The target is a MIP18 family-like domain-containing protein from Hippea.

Target sequence: MITKDVILDKLKEIYEPCAPIIDIVRMGMIEDIEIEDNNVKVFLILTTPNCPAKFKMIKTVEGKLREMDGIGNVEVIVLDKKWSPDKLSEEDKRRLGFI

Starting nanobody, numbered sequentially: EVQLVESGGGLVQPGGSLRLSCAASGRTSSIALMAWFRQAPGQEREFVAGIMPSGSILLYADSVRGRFTNSRDNSKNTLYLQMNSLRAEDTAVYYCAALARENEDGGLDAEDFAYWGQGTLVTVSS

The two are predicted to dock like this:
Amino acid sequence: MITKDVILDKLKEIYEPCAPIIDIVRMGMIEDIEIEDNNVKVFLILTTPNCPAKFKMIKTVEGKLREMDGIGNVEVIVLDKKWSPDKLSEEDKRRLGFI
Amino acid sequence: EVQLVESGGGLVQPGGSLRLSCAASGRTSSIALMAWFRQAPGQEREFVAGIMPSGSILLYADSVRGRFTNSRDNSKNTLYLQMNSLRAEDTAVYYCAALARENEDGGLDAEDFAYWGQGTLVTVSS
């Protein structure tokens, strides 16, 4: 059964390339997940537009989703939207130097 | 080299729709991303929307999400931008652009894109 929790657990394997200490889920980079049957659409935001490995990370997100048992169509939608450190826990804010 | 040719611009009333096309030719296998930029008078070019060759990875400026849709024609290297619910602030020259694979590690600013079309004017006015 493909659920939002199963997708989030899979995506926790992926790290922000410009801050590889915590995964993209803890970073708050997954803005939304839409599931219809076994078809998945993931809405992603980037912490910085100029991270050199951003396209590799985006392709890794798509690839991880395509590996899931029973997965149908996969779309990854990247929003050119300002990321905020407010999505982080206080512990993660300290580890990344925001506080 | 890659050549990009836009079409579909014109005059439309607020709330209206237009569909832009961009035909790509030449060494299209060297393209990592096809994109639309726009430039309003007195402004810098801004990213609007992008699509990777697979068609399953799409990028949108937040200002156009839900109103604009990128798509590809199945058998051709043609990019479409469907623009719905147009507003006066959408008035601009729209440019098709392509990011080369060797520039994949750069940003998404206009300076990062190697190939450009000539532009097509979209005017949203009552």
């Amino acid at each position: 059964m493909i659920t939002k929790d199963v997708i989030l657990d899979k995506l926790k394997e992926i790290y922000e390339p410009c801050a590889p200490i915590i995964d993209i889920v803890r970073m708050g980079m997954i803005e939304d997940i839409e599931i219809e049957d076994n078809n998945v659409k993931v809405f992603l935001i980037l912490t910085t537009p100029n991270c050199p490995a951003k396209f590799k990370m985006i392709k890794t997100v798509e690839g991880k989703l395509r590996e899931m048992d029973g997965i149908g169509n996969v779309e990854v939608i990247v929003l050119d939207k300002k990321w905020s450190p407010d999505k982080l826990s206080e512990e993660d804010k300290r580890r990344l130097g925001f506080i | 080299e890659v050549q990009l040719v836009e079409s579909g611009g014109g005059l439309v009333q607020p709330g209206g729709s237009l569909r832009l096309s961009c035909a790509a030719s030449g060494r299209t296998s060297s393209i990592a991303l096809m994109a639309w930029f726009r430039q309003a008078p007195g402004q810098e070019r801004e990213f609007v929307a992008g699509i990777m060759p697979s068609g399953s990875i799409l990028l949108y400026a937040d200002s156009v999400r839900g109103r604009f849709t990128n798509s590809r024609d199945n058998s051709k290297n043609t990019l479409y931008l469907q623009m719905n619910s147009l507003r006066a602030e959408d008035t601009a020259v729209y440019y098709c652009a392509a990011l080369a694979r060797e520039n994949e590690d750069g940003g998404l600013d206009a300076e990062d894109f190697a190939y450009w079309g000539q532009g097509t004017l979209v005017t949203v006015s009552s």

All structures and binding outcomes here are computed predictions, not measurements.

## Candidate 1

When leucine 108 to phenylalanine is introduced into the starting nanobody, predicted binding is essentially unchanged. Leu108, in CDR3, rests against target Lys54 and Phe55, both helical. The ring keeps these contacts and reaches target Leu46, while binder Leu58 picks up target Ile77, but the added packing brings no clear benefit.

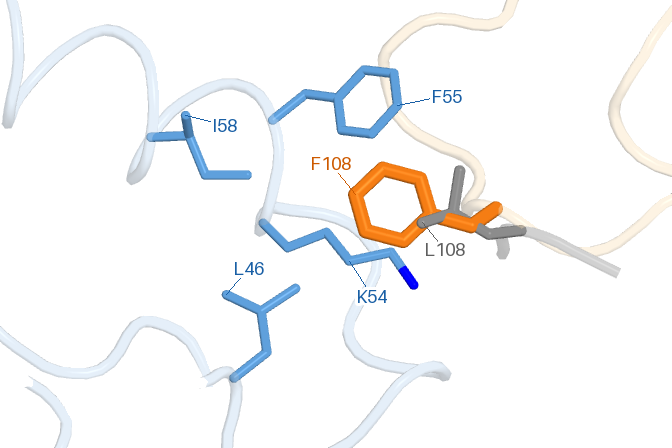
Leucine 108 to phenylalanine near target Leu46, Lys54, Phe55 and Ile58, with the old side chain gray, the new one orange and target residues blue. Only one of the repeated predictions is pictured each time, with dashes for its possible hydrogen bonds; the text follows the consensus of the predictions, so the two can differ.

## Candidate 2

Leucine 108 to methionine is classified as affinity-neutral in the prediction. The flexible methionine meets target Lys54 and Phe55 just as leucine does, so this site seems to accept several hydrophobic shapes. The starting design remains the parent sequence.

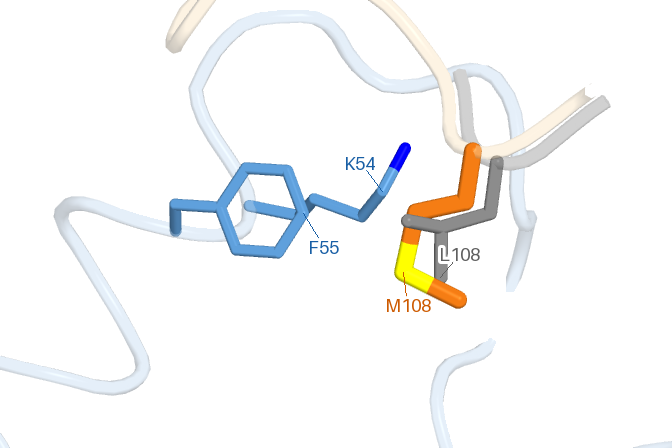
Leucine 108 to methionine beside target Lys54 and Phe55.

## Candidate 3

Where serine 54 becomes threonine, the nanobody's computed affinity is preserved. Either side chain at this CDR2 position only grazes target Glu62, and the added methyl group finds no new partner. The mutation is not kept.

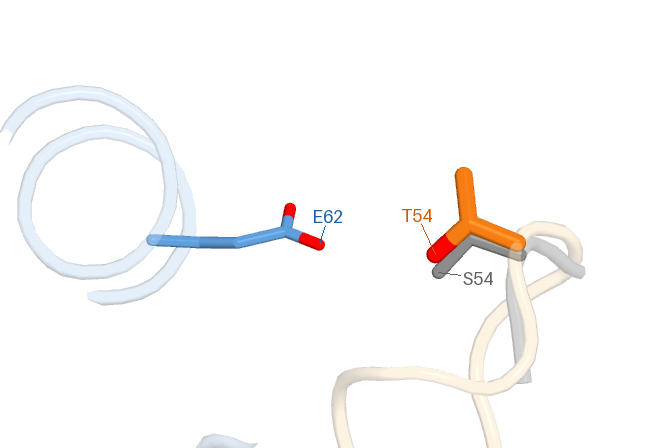
Serine 54 to threonine near target Glu62.

## Candidate 4

The glutamate 104 to tyrosine variant is expected to bind far less tightly than the parent sequence. In CDR3, Glu104 lies against target Phe55 and forms a salt bridge with target Lys59. The variant cannot be placed reliably, so its contacts are unknown, but losing the charge pair while adding a bulky ring is a plausible cause.

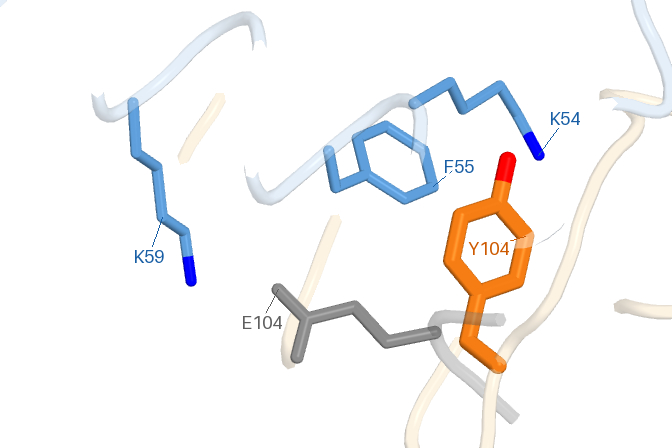
Glutamate 104 to tyrosine, overlaid on the parent pose, with target Lys54, Phe55 and Lys59.

## Candidate 5

Carrying serine 56 to methionine, the nanobody is predicted to attach less firmly. Ser56 of CDR2 hydrogen-bonds to target Glu62 and Arg66, and its backbone pairs with target Val76 in a strand. Methionine loses these bonds and merely brushes target Glu62, Arg66, Asn73 and Val74. A long side chain without a hydroxyl appears to fit poorly between helix and strand.

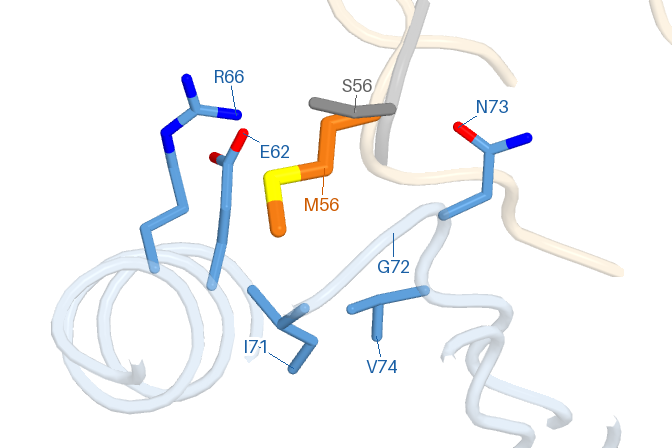
Serine 56 to methionine, with the old binder overlaid on the new pose, near target Glu62, Arg66, Asn73 and Val74.

## Candidate 6

When leucine 59 to isoleucine and leucine 108 to tyrosine are introduced together, predicted binding improves. Ile59 in CDR2 keeps leucine's contact with target Val78. Tyr108 retains target Lys54 and Phe55, and now also touches and hydrogen-bonds to target Asp80.

Since phenylalanine at 108 is neutral, the tyrosine hydroxyl is an attractive explanation, although neither mutation is tested alone. Both pass into the new parent sequence.

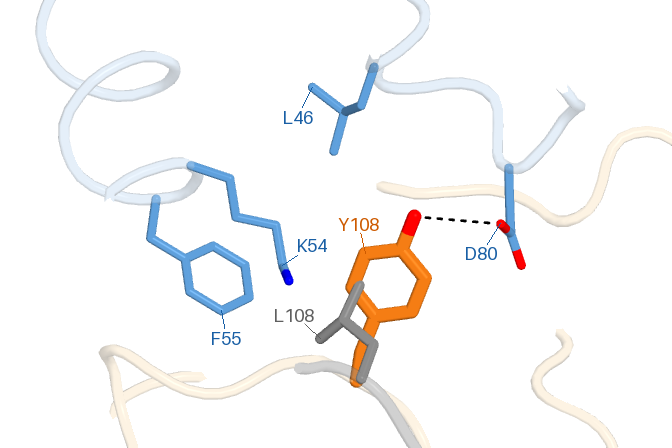
Leucine 108 to tyrosine among target Leu46, Lys54, Phe55 and Asp80.

## Candidate 7

Isoleucine 57 to lysine with leucine 58 to lysine is classified as strongly affinity-reducing in the prediction. In the parent's CDR2, Ile57 sits against target Ile58, Lys59 and Glu62, while the Leu58 backbone hydrogen-bonds to target Val76 and Val78. No dependable complex emerges for the variant. A positive charge near target Ile58 and Lys59 could be costly, but the two mutations cannot be separated.

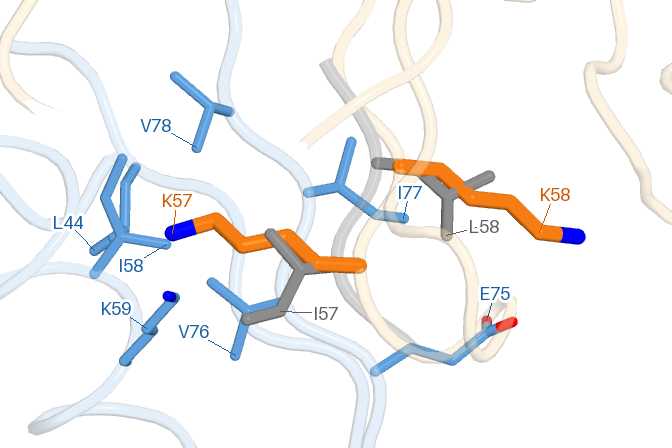
Isoleucine 57 and leucine 58 to lysine, overlaid on the parent pose, with target Ile58, Lys59 and Glu75 through Val78.

## Candidate 8

Where isoleucine 57 becomes tyrosine and aspartate 105 becomes isoleucine, computed affinity falls sharply. The parent's Ile57 nestles against the target helix, whereas Asp105 in CDR3 only skims target Pro52. The variant's placement is uncertain. The ring may crowd the helix, though removing an acid near a lysine-rich surface could also contribute.

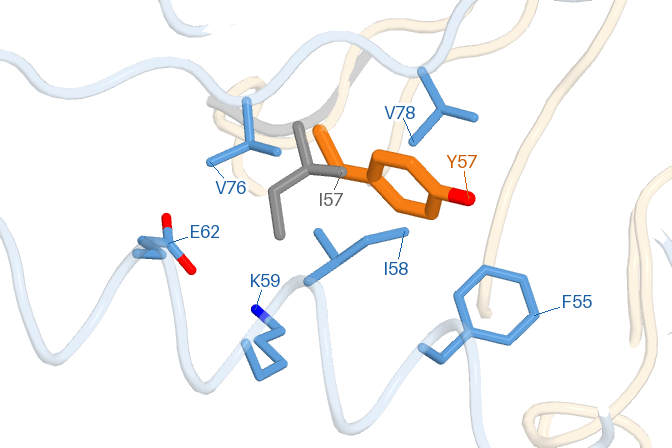
Isoleucine 57 to tyrosine with target Phe55, Ile58, Lys59, Glu62, Val76 and Val78.

## Candidate 9

The variant with isoleucine 59 to tyrosine and leucine 99 to tryptophan should, by prediction, bind much less tightly than the parent sequence. Ile59 normally contacts target Val78, and Leu99 of CDR3 contacts target Phe55. With large aromatics at both sites, no trustworthy binding arrangement is found. Either ring, or both, may overfill space that suits an aliphatic side chain.

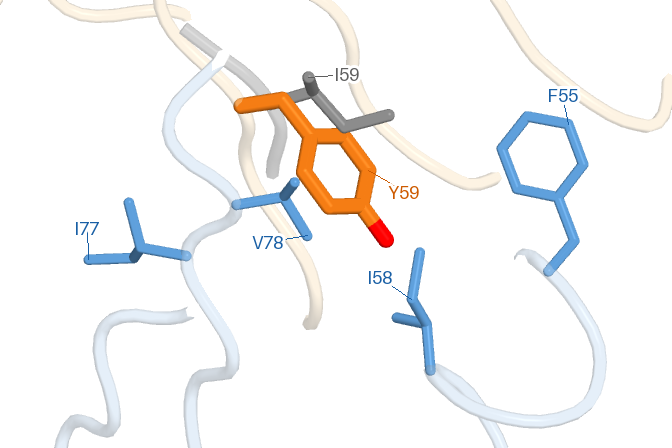
Isoleucine 59 to tyrosine, overlaid on the parent pose, with target Phe55, Ile58, Ile77 and Val78.

## Candidate 10

Carrying serine 54 to threonine and isoleucine 57 to leucine, the nanobody is expected to attach far less firmly. The model no longer settles on a pose. Ser54 has only a glancing contact with target Glu62, and threonine there is neutral in the starting design, so suspicion falls on Leu57. Isoleucine's particular branching may matter against target Ile58, Lys59 and Glu62, though leucine is not tested alone.

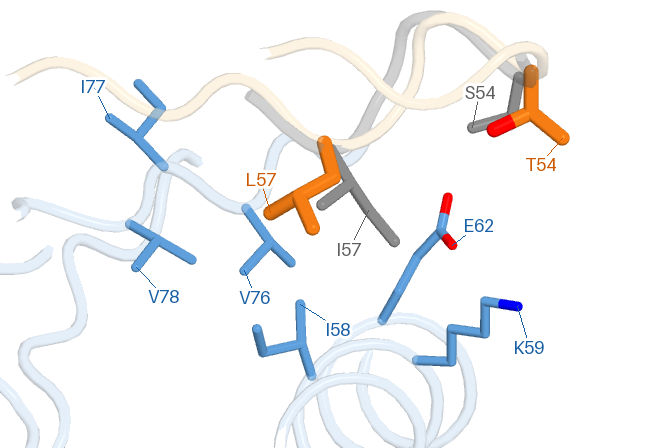
Isoleucine 57 to leucine and serine 54 to threonine, overlaid on the parent pose, with target Ile58, Lys59, Glu62 and Val76 through Val78.

## Candidate 11

When methionine 52 to asparagine is introduced into the parent sequence, predicted binding improves. Met52 in CDR2 leans on target Phe55 and Lys59, yet Asn52 makes no persistent target contact. Instead, binder Leu33 and Ile57 gain contact with target Phe55, and binder Ser56 sits closer against target Glu62.

An unfavorable approach of binder Arg101 to target Lys59 also disappears, as do the hydrogen bonds from binder Ser56 to target Arg66 and from the binder's Gly106 backbone to target Lys54. The smaller residue may let its neighbors settle around the helix. Asn52 joins the parent sequence.

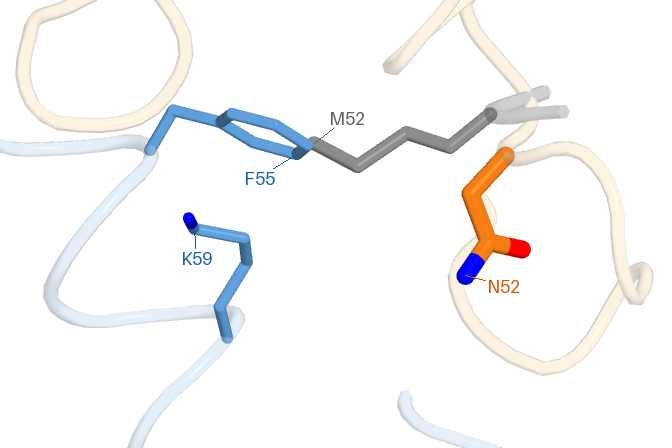
Methionine 52 to asparagine near target Phe55 and Lys59.

## Candidate 12

Leucine 33 to tyrosine is classified as strongly affinity-reducing in the prediction. This CDR1 position touches target Phe55 with either side chain. With tyrosine, however, binder Ile57 and Glu104 lose Phe55, and binder Ile59 loses target Ile58. The larger ring seems to keep its own contact at the expense of the surrounding fit.

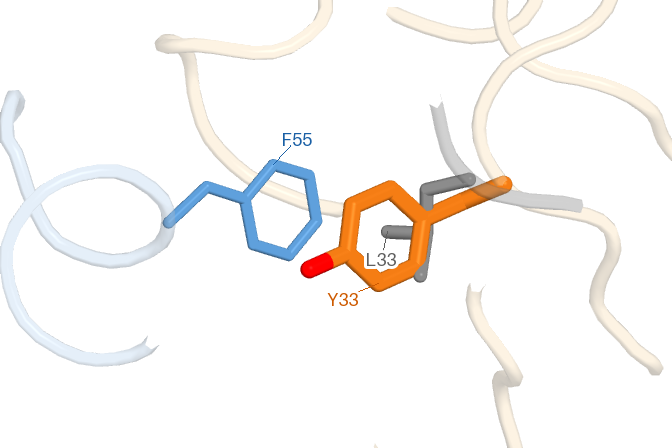
Leucine 33 to tyrosine against target Phe55.

## Candidate 13

Where serine 56 becomes threonine, modelled affinity holds steady. Threonine preserves the hydrogen bond and packing with target Glu62 and the backbone pairing with target Val76, adding a contact with target Val74. Unlike methionine, it is small and keeps a hydroxyl, which probably explains the tolerance. The parent retains serine.

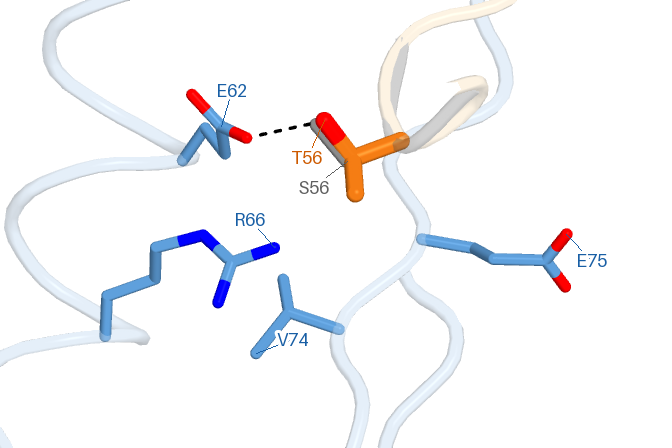
Serine 56 to threonine with target Glu62, Arg66, Val74 and Glu75.

## Candidate 14

The variant with serine 56 to tyrosine and isoleucine 59 to proline is predicted to bind far less tightly than the parent sequence. Ser56 bonds to target Glu62 and Val76, and Ile59 by now contacts target Phe55, Ile58 and Val78. The variant has no reliable docked position. Tyrosine may be too large at 56, and proline may distort the segment that pairs with the target strand, but their shares are unknown.

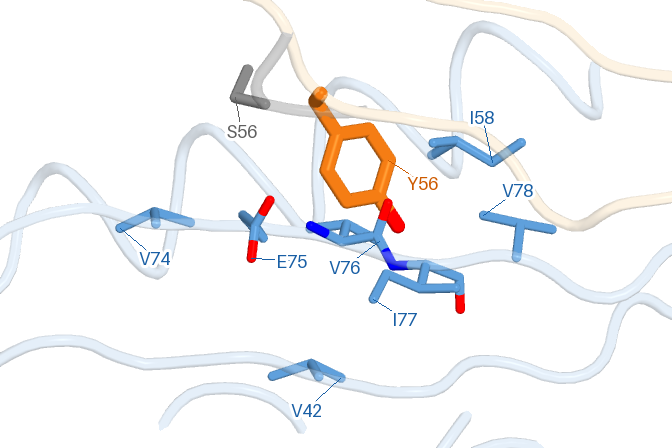
Serine 56 to tyrosine, overlaid on the parent pose, with target Val42, Ile58 and Val74 through Val78.

## Candidate 15

Carrying leucine 58 to tyrosine, the nanobody is expected to attach about as firmly as before. The backbone hydrogen bonds to target Val76 and Val78 survive, and the ring adds contact with target Ile77. This position appears to work mainly through its backbone, and the mutation is not adopted.

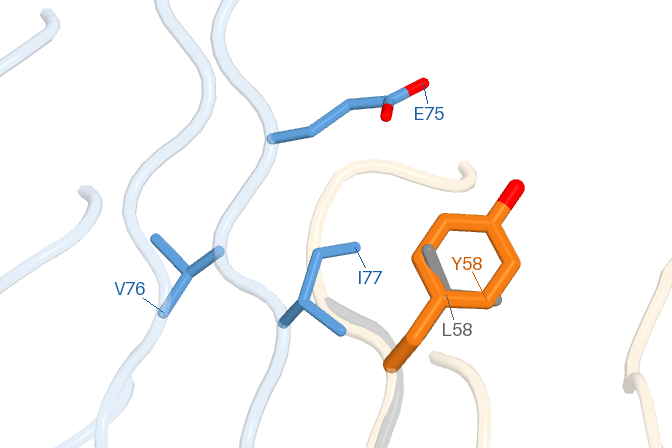
Leucine 58 to tyrosine alongside target Glu75, Val76 and Ile77.

## Candidate 16

When glycine 106 to tryptophan is introduced, predicted binding is greatly weakened. In the parent's CDR3, Gly106 makes backbone hydrogen bonds with target Phe55 and Lys56. Tryptophan loses them and only brushes target Pro52 and Phe55. Binder Ile59 also loses target Phe55 and Ile58, and binder Tyr108 loses Phe55. Having no side chain probably lets glycine bring the loop close to the helix.

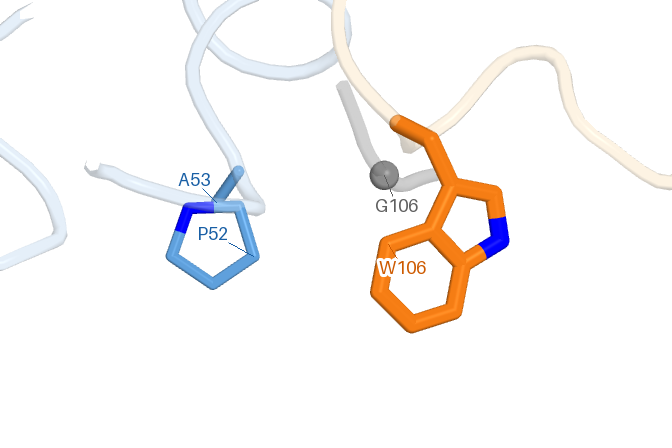
Glycine 106 to tryptophan near target Pro52 and Ala53.

## What the predictions favor

The best design is candidate 11, which combines methionine 52 to asparagine, leucine 59 to isoleucine and leucine 108 to tyrosine. It is predicted to bind far better than the starting nanobody, with a confidently modelled interface.

Final sequence: EVQLVESGGGLVQPGGSLRLSCAASGRTSSIALMAWFRQAPGQEREFVAGINPSGSILIYADSVRGRFTNSRDNSKNTLYLQMNSLRAEDTAVYYCAALARENEDGGYDAEDFAYWGQGTLVTVSS

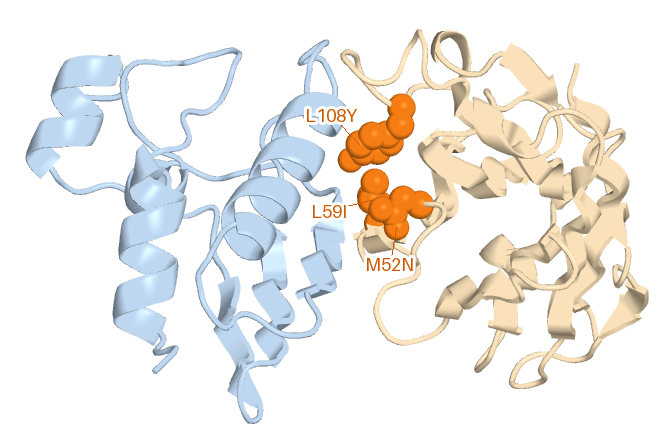
The final complex, with the target pale blue, the binder pale orange and side chains that differ from the start as orange spheres.

The predictions favor a close hydrophobic fit around target Phe55, supplied by binder Leu33, Ile57, Ile59 and Leu99, with the isoleucines also covering target Ile58. Beside this cluster, asparagine is preferred to methionine at binder position 52. Position 108 accepts several hydrophobic residues, and tyrosine there can also hydrogen-bond to target Asp80.

They also favor backbone pairing of binder residues 56, 58, 60 and 62 with target Val76, Val78 and Asp80. Position 56 suits serine or threonine, which can bond to target Glu62, while 58 accepts leucine or tyrosine. In CDR3, Gly106 and Gly107 offer their backbones to target Phe55, Lys56 and Pro52. Binder Glu104 and Asp105 pair with target Lys59, binder Asp109 with target Lys54, and framework Arg65 with target Glu31.

The changes to avoid are bulky residues at binder positions 33, 56 and 106, and trading the acid at 104 for an aromatic. Replacing Ile57, putting tyrosine or proline at 59 and putting tryptophan at 99 also look risky, though that evidence comes only from paired mutations.